Redesigning a nanobody against arsenate reductase

The target is arsenate reductase from Pseudomonadota: MITVYGIPNCDTVKKARKWLDERGVTYSFHDFKKGGLTPERAADWIAELGVEKVVNKRGTTWKKLDPAIQESVTDTTAPALLASHTSLVKRPVIDLGEIRLIGFDKSVQADLEALLD

The starting nanobody, numbered sequentially along its chain: EVQLVESGGGVVQPGGSLRLSCAASGFSSSKLIMYWYRQAAGIERELIARILSSGSIYYVDSVKGRFTISRDNSENTMYLQMNSLRAEDTGLYYCAAPKGIGRNYPRRRYWGQGTLVTVSS

Folding the sequences together gives this model.
């Protein structure tokens, strides 16, 4: 089962879903605002991809965090933070089962083409 | 036809190093997704490292910090630098690449023949 995590109004998420739809790929969509994110799932993503790949430090949600929290973000502390502030997760997360991809640039598209052949 | 060929296995002492190579041919992409697996006697093959087309890398905990995966895209060759080798690293090491996951997401791989690594005193 392929799962796309994100929010429906995000331009990058829309691009990813359109790309998959055009290729007849079946996936489920997980809306963070409706389904949330468990700390356990966030921890699994961080273990695989690293905190730097998973955490969005460019948005207003990150910038509004207490500086002490910003400085203390680690592989151990980030899961609970992401679960309580899902807008801090880079979008989309494309879960292919054994592999998670984040974002939808040309590199991610190339990975999907190789994996979906 | 798709081929994956491992080389660089051998016998080393504990604490030693080896560098494995995996040459890939017959693939249409110059930036392959590639895996290293290992198989100890009587145990199922286990994934130990993976590199995506993007360059994103994953290691299992038992090798993290000791093994380094890298890729030379111009030659379609993947490497596994293995340092601080231990007796439990002994096994047959395979490189692999995805064969396609389709809509059912099967875990199909193209496999090499394997290269034997023996860590013993």
């Amino acid at each position: 089962m392929i799962t796309v995590y994100g929010i429906p109004n995000c331009d990058t998420v829309k691009k990813a879903r359109k790309w998959l739809d055009e290729r007849g790929v079946t996936y489920s969509f997980h809306d963070f605002k409706k389904g949330g994110l468990t700390p356990e799932r966030a921890a699994d993503w961080i273990a695989e991809l690293g905190v730097e790949k998973v955490v969005n430090k460019r948005g207003t949600t990150w910038k509004k965090l207490d500086p002490a929290i910003q400085e203390s973000v680690t592989d151990t502390t980030a899961p609970a933070l992401l679960a309580s502030h899902t807008s801090l997760v880079k979008r989309p997360v494309i879960d292919l089962g054994e592999i998670r991809l984040i974002g939808f640039d040309k590199s991610v598209q190339a990975d999907l083409e190789a994996l979906l052949d | 036809e798709v081929q994956l060929v491992e080389s660089g296995g051998g016998v080393v002492q504990p604490g030693g190093s080896l560098r494995l190579s995996c040459a890939a041919s017959g693939f249409s992409s110059s930036k392959l997704i590639m895996y290293w697996y290992r198989q100890a006697a009587g145990i199922e093959r286990e994934l130990i490292a993976r590199i995506l087309s993007s360059g994103s890398i994953y290691y299992v905990d038992s090798v993290k910090g000791r093994f380094t995966i890298s890729r030379d895209n111009s030659e379609n060759t993947m490497y596994l630098q293995m340092n601080s080798l231990r007796a439990e690293d002994t096994g047959l090491y395979y490189c692999a690449a995805p064969k396609g996951i389709g809509r059912n997401y099967p875990r199909r791989r193209y496999w090499g023949q394997g290269t034997l690594v023996t860590v013993s005193s």

All structures and changes in binding described here are computational predictions, untested by experiment.

The first design makes three substitutions in the binder: I to T at position 57, K to R at position 99 and I to A at position 101. I57 grazes target E48 and K99 grazes target D117, while I101, in CDR3, rests against target L96, L115 and L116 and shares a backbone hydrogen bond with L115. Computed binding goes up, and all three are kept. The new residues make little or no contact, but binder Y105 settles onto target L115 and L116. The smaller alanine may let the loop rearrange, though no substitution can be credited alone.

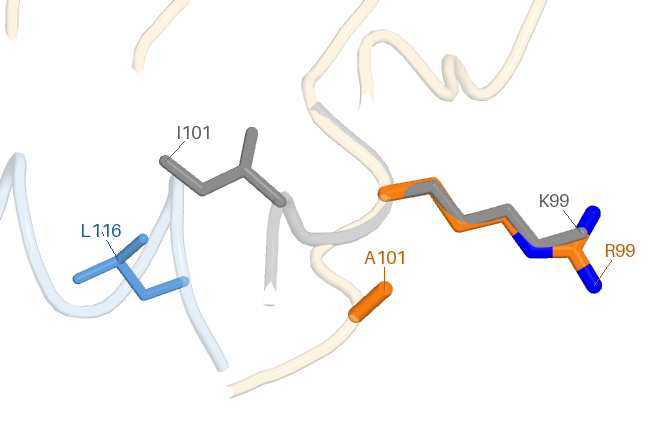
I to A at position 101 and K to R at position 99 near target L116, with the old binder overlaid on the new pose, old side chains gray, new ones orange and target residues blue. Throughout, dashed lines are the polar contacts of just the one model drawn; the text counts only contacts that most of the models share.

Next comes Y to L at position 35, where the CDR1 tyrosine only brushes target L115. Computed binding goes down, and the tyrosine stays. The variant cannot be placed reliably on the target, which so light a contact does not explain.

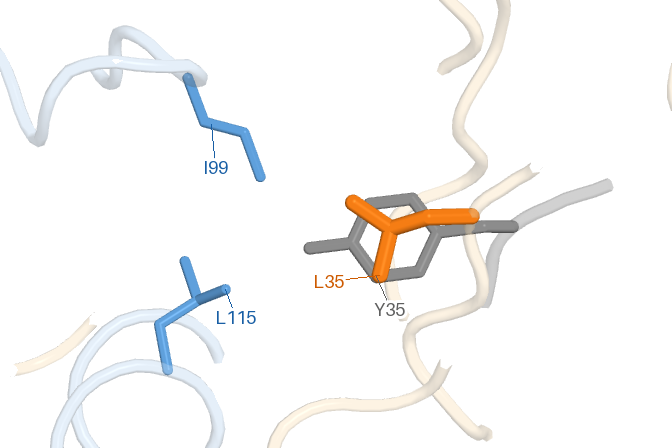
Y to L at position 35, beside target I99 and L115.

Another design pairs R to N at position 50 with R to I at position 103. R50, in CDR2, forms a salt bridge with target E48 and leans on target I99; R103, in CDR3, lies against target G24. Computed binding goes down sharply, with no dependable model of the complex. Losing the salt bridge is one plausible cause.

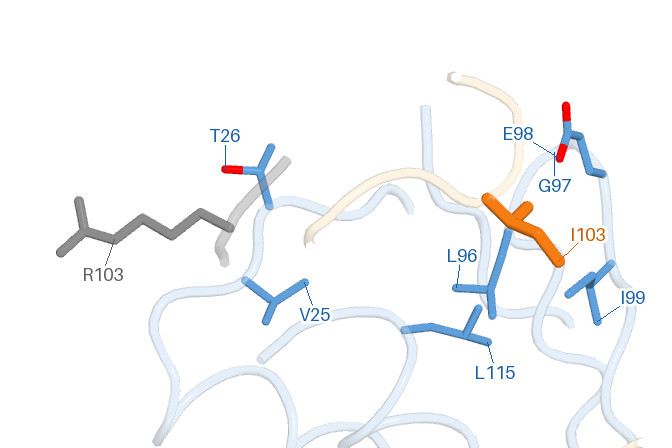
R to I at position 103, overlaid on the earlier pose near target V25, T26 and L96.

Y to E at position 105 replaces a CDR3 ring that sits against target I2, L96, L115 and L116. Computed binding goes up, making this the best design so far. The glutamate has no lasting partner, while binder S53 gains a hydrogen bond to the backbone of target S107. Releasing CDR3 from that hydrophobic patch may let CDR2 seat better.

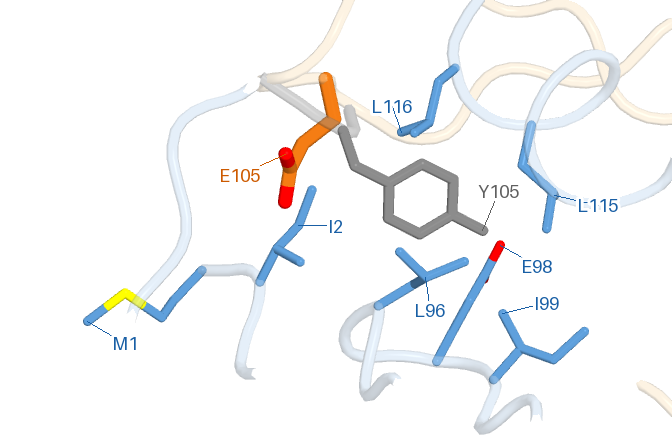
Y to E at position 105, with target I2, L96, L115 and L116.

In CDR2, R to V at position 50 comes with L to I at position 52. R50 still pairs with target E48, and L52 rests on target L101. The result is a large drop in computed binding and no trustworthy pose. Valine cannot supply arginine's charge, though isoleucine's different branching could also matter.

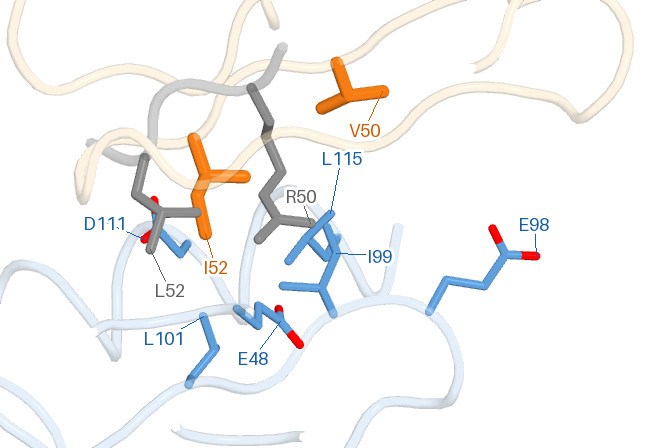
R to V at position 50 and L to I at position 52, near target E48, I99 and L101.

The next substitutions are S to N at position 56 and R to K at position 107. Binder S56 hydrogen-bonds to target K53, and R107 forms a salt bridge with target E98. Computed binding holds about level, and neither is kept. N56 only skims target L49 and K53, and K107 touches target E98 without the bridge, suggesting that neither original bond is essential.

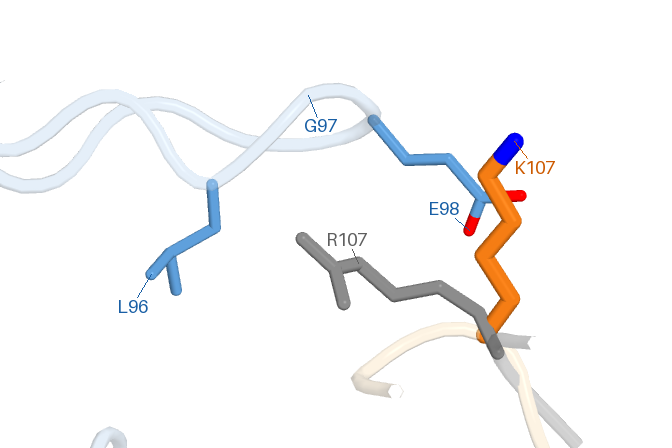
R to K at position 107, beside target L96, G97 and E98.

L to K at position 52 and S to Y at position 56 alter the contact with target L101 and the hydrogen bond to target K53. Computed binding goes far down, and the binder's placement becomes uncertain. A charge may be unwelcome against leucine, or the tyrosine may be too large.

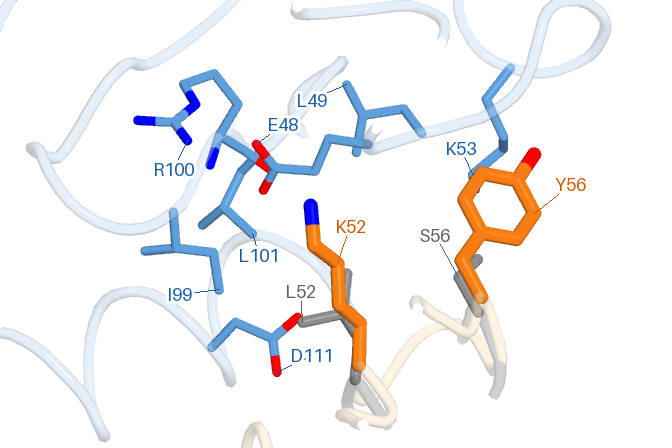
L to K at position 52 and S to Y at position 56, overlaid on the earlier pose near target K53 and L101.

L to K at position 52 is then combined with S to L at position 54, where the serine lightly touches target K53 and S107. Computed binding falls steeply, again without a reliable pose. The shared lysine is a natural suspect beside hydrophobic target L101, but it is never tested alone.

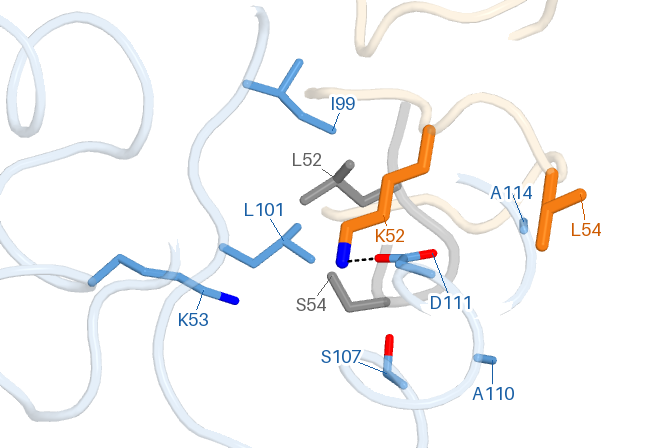
L to K at position 52 and S to L at position 54, with target K53, L101 and S107.

S to D at position 54 changes that same serine near target K53, while R to S at position 107 replaces an arginine paired with target E98. Computed binding goes up, and both carry forward. D54 forms a salt bridge with target K53, and the new serine hardly reaches target E98. The added charge pair probably outweighs the lost one.

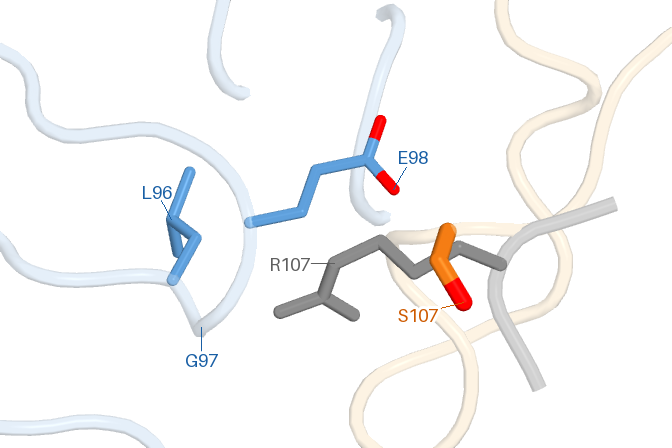
R to S at position 107, near target L96, G97 and E98.

Three serines change together: S to M at position 30, S to H at position 53 and S to K at position 56. S30 has no regular partner, S53 hydrogen-bonds to target D111 and the backbone of target S107, and S56 bonds to target K53. Computed binding goes down a long way, leaving no credible pose. Histidine may disrupt the close hydrogen bonding, and lysine may repel target K53.

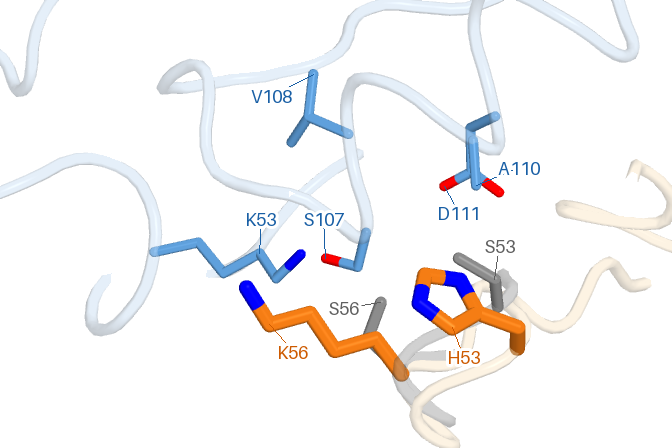
S to H at position 53 and S to K at position 56, overlaid on the earlier pose near target K53, S107 and D111.

The following design has K to N at position 31, S to E at position 107 and R to Y at position 109. Binder K31 makes no stable contact, binder S107 grazes target E98, and R109 forms a salt bridge with that glutamate. Computed binding goes down. N31 and E107 find no partner and Y109 only brushes target E98, although binder A101 gains a backbone hydrogen bond with target L116. Removing positive charge and adding negative charge near a glutamate is the likely cost.

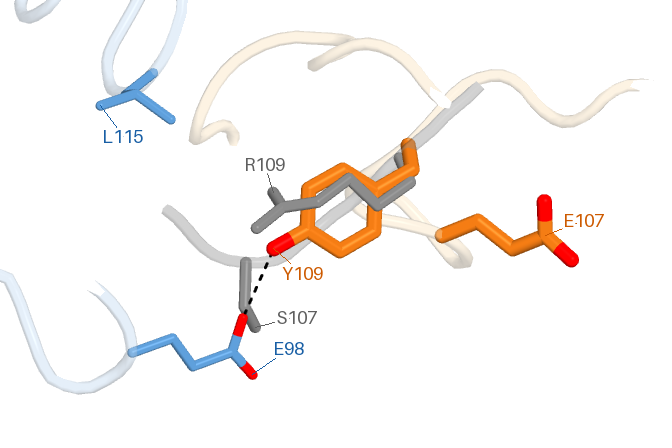
R to Y at position 109 and S to E at position 107, with target E98 and L115.

I to V at position 33 shortens a CDR1 side chain lying against target D111 and L115, and S to R at position 107 restores the arginine near target E98. Computed binding drops heavily. V33 keeps its contact with target D111 but loses L115, and R107 touches target E98 without a salt bridge. Since earlier designs tolerate this arginine, the lost hydrophobic contact seems the likelier cause.

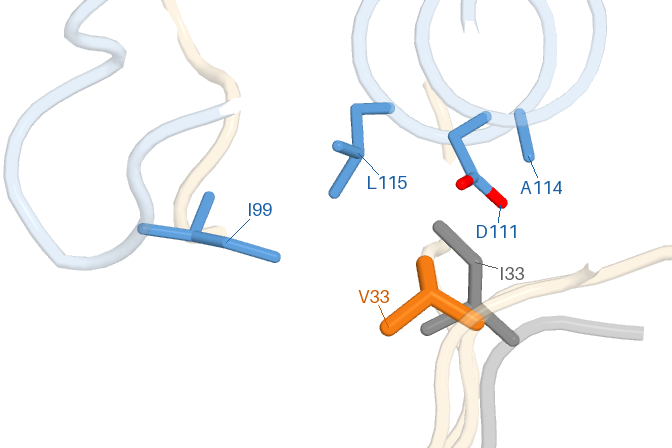
I to V at position 33, beside target D111, A114 and L115.

Next are Y to G at position 35, R to K at position 103 and R to N at position 109. Y35 skims target I99 and L115, R103 touches target V25 and hydrogen-bonds to the backbone of target G24, and R109 pairs with target E98. Computed binding goes down sharply. With no dependable pose, the possible costs of losing a ring and a salt bridge cannot be separated.

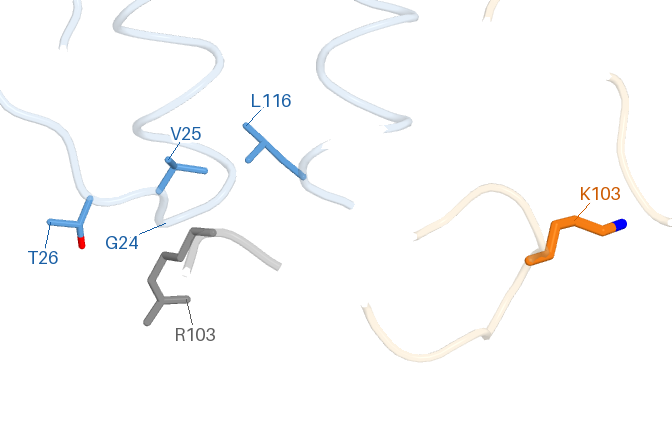
R to K at position 103, overlaid on the earlier pose near target G24, V25 and T26.

D to W at position 54 replaces the aspartate paired with target K53. Computed binding falls far below that of the best design so far, and no clear pose emerges. Serine is tolerated here without a salt bridge, so tryptophan's bulk probably adds to the cost of the lost charge.

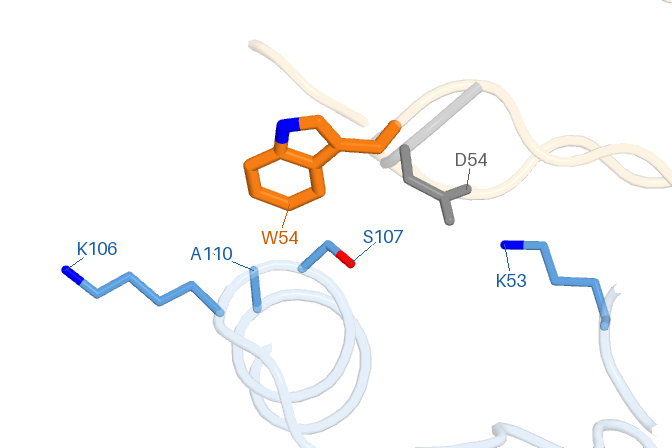
D to W at position 54, with target K53, K106 and S107.

L to R at position 32 comes with P to N at position 106. L32 has no persistent contact, while P106 rests on target L96 and L116. Computed binding goes up, and both are kept. R32 just reaches target A114, and N106 has no steady partner. Binder R108 gains a salt bridge with target E98, although binder E105 also comes close to that like charge. Removing the rigid proline may free CDR3 to make the new pair.

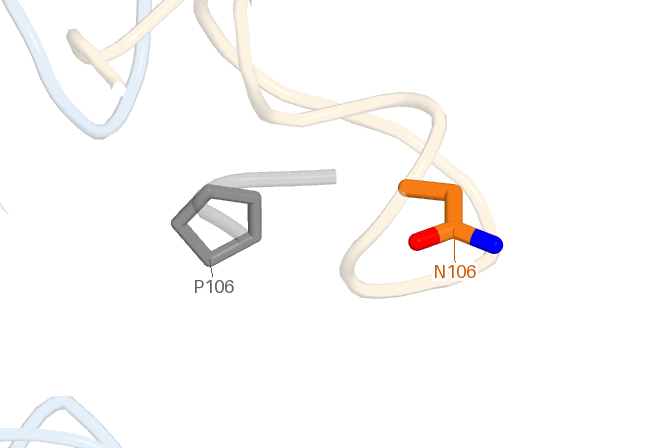
P to N at position 106, with the old binder overlaid on the new pose.

I to L at position 33 and R to Y at position 50 change the isoleucine on target D111 and L115 and the arginine on target E48 and I99. Computed binding goes down. L33 retains only target L115, while Y50 keeps target I99 and hydrogen-bonds to E48. At target E98, binder Y35 gains a hydrogen bond and binder R108 loses its bridge. The hydrogen bonds may be poor replacements for the charge pairs.

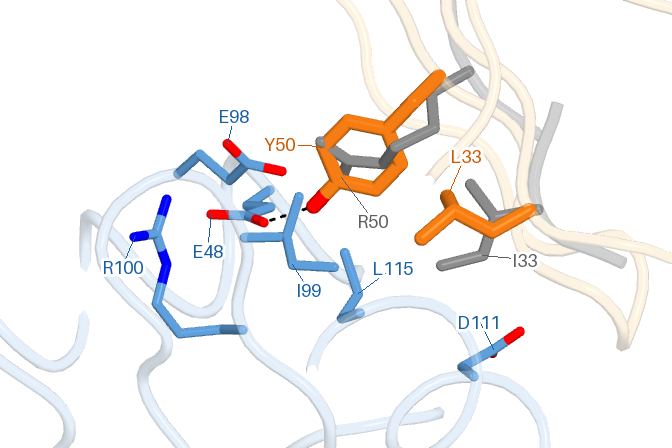
R to Y at position 50 and I to L at position 33, near target E48, I99, D111 and L115.

P to Y at position 98 replaces a CDR3 proline nestled against target A114 and L115. Computed binding goes down steeply, and the complex cannot be modelled with confidence. Tyrosine may be too bulky here, or the loop may need proline's rigidity.

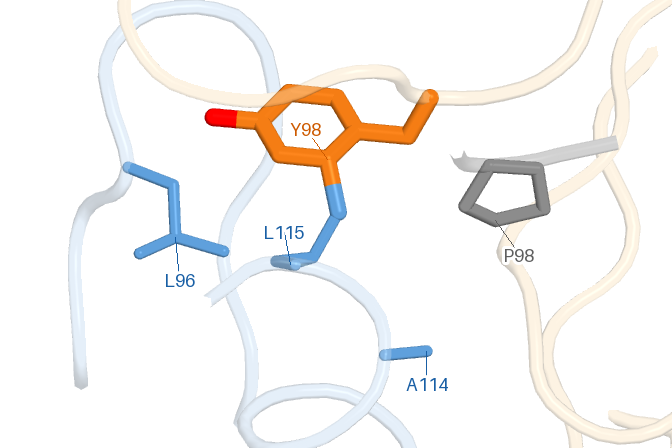
P to Y at position 98, beside target L96, A114 and L115.

The best design overall carries R32, D54, T57, R99, A101, E105, N106 and S107. Its computed binding is far above the starting nanobody's, and its interface is predicted with confidence: EVQLVESGGGVVQPGGSLRLSCAASGFSSSKRIMYWYRQAAGIERELIARILSDGSTYYVDSVKGRFTISRDNSENTMYLQMNSLRAEDTGLYYCAAPRGAGRNENSRRYWGQGTLVTVSS

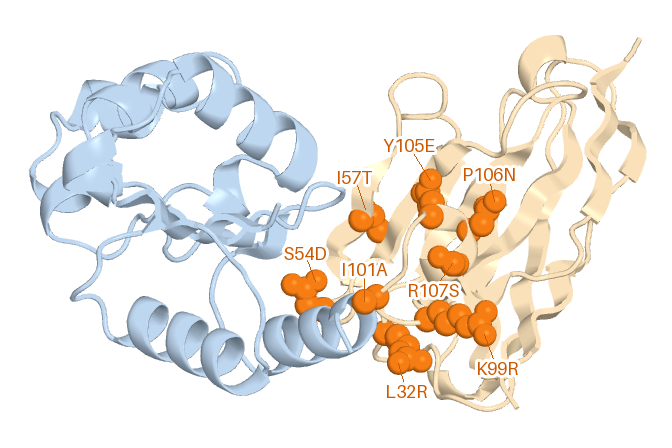
The final complex, with the target pale blue, the binder pale orange and side chains that differ from the start as orange spheres.

Against this target, the predictions favor complementary charges around a compact hydrophobic contact. On the binder, that means arginine at position 50 for target E48, aspartate at 54 for target K53, and arginines at 108 and 109 for target E98. They favor isoleucine at 33 and proline at 98 against target L115, leucine at 52 against target L101, and a small serine at 53 to hydrogen-bond with target D111 and S107. Binder Y58 on target E48 and a backbone hydrogen bond from binder G100 to target A114 complete the modelled interface.

The predictions argue against bulky rings at binder positions 54 and 98 and against replacing binder Y35. With less certainty, because the substitutions come in groups, they also disfavor losing arginine at 50 or 109, putting lysine at 52 and shortening the side chain at 33. Hydrophobic contacts from binder positions 101, 105 and 106 appear dispensable, since designs with small or polar residues there have higher computed binding.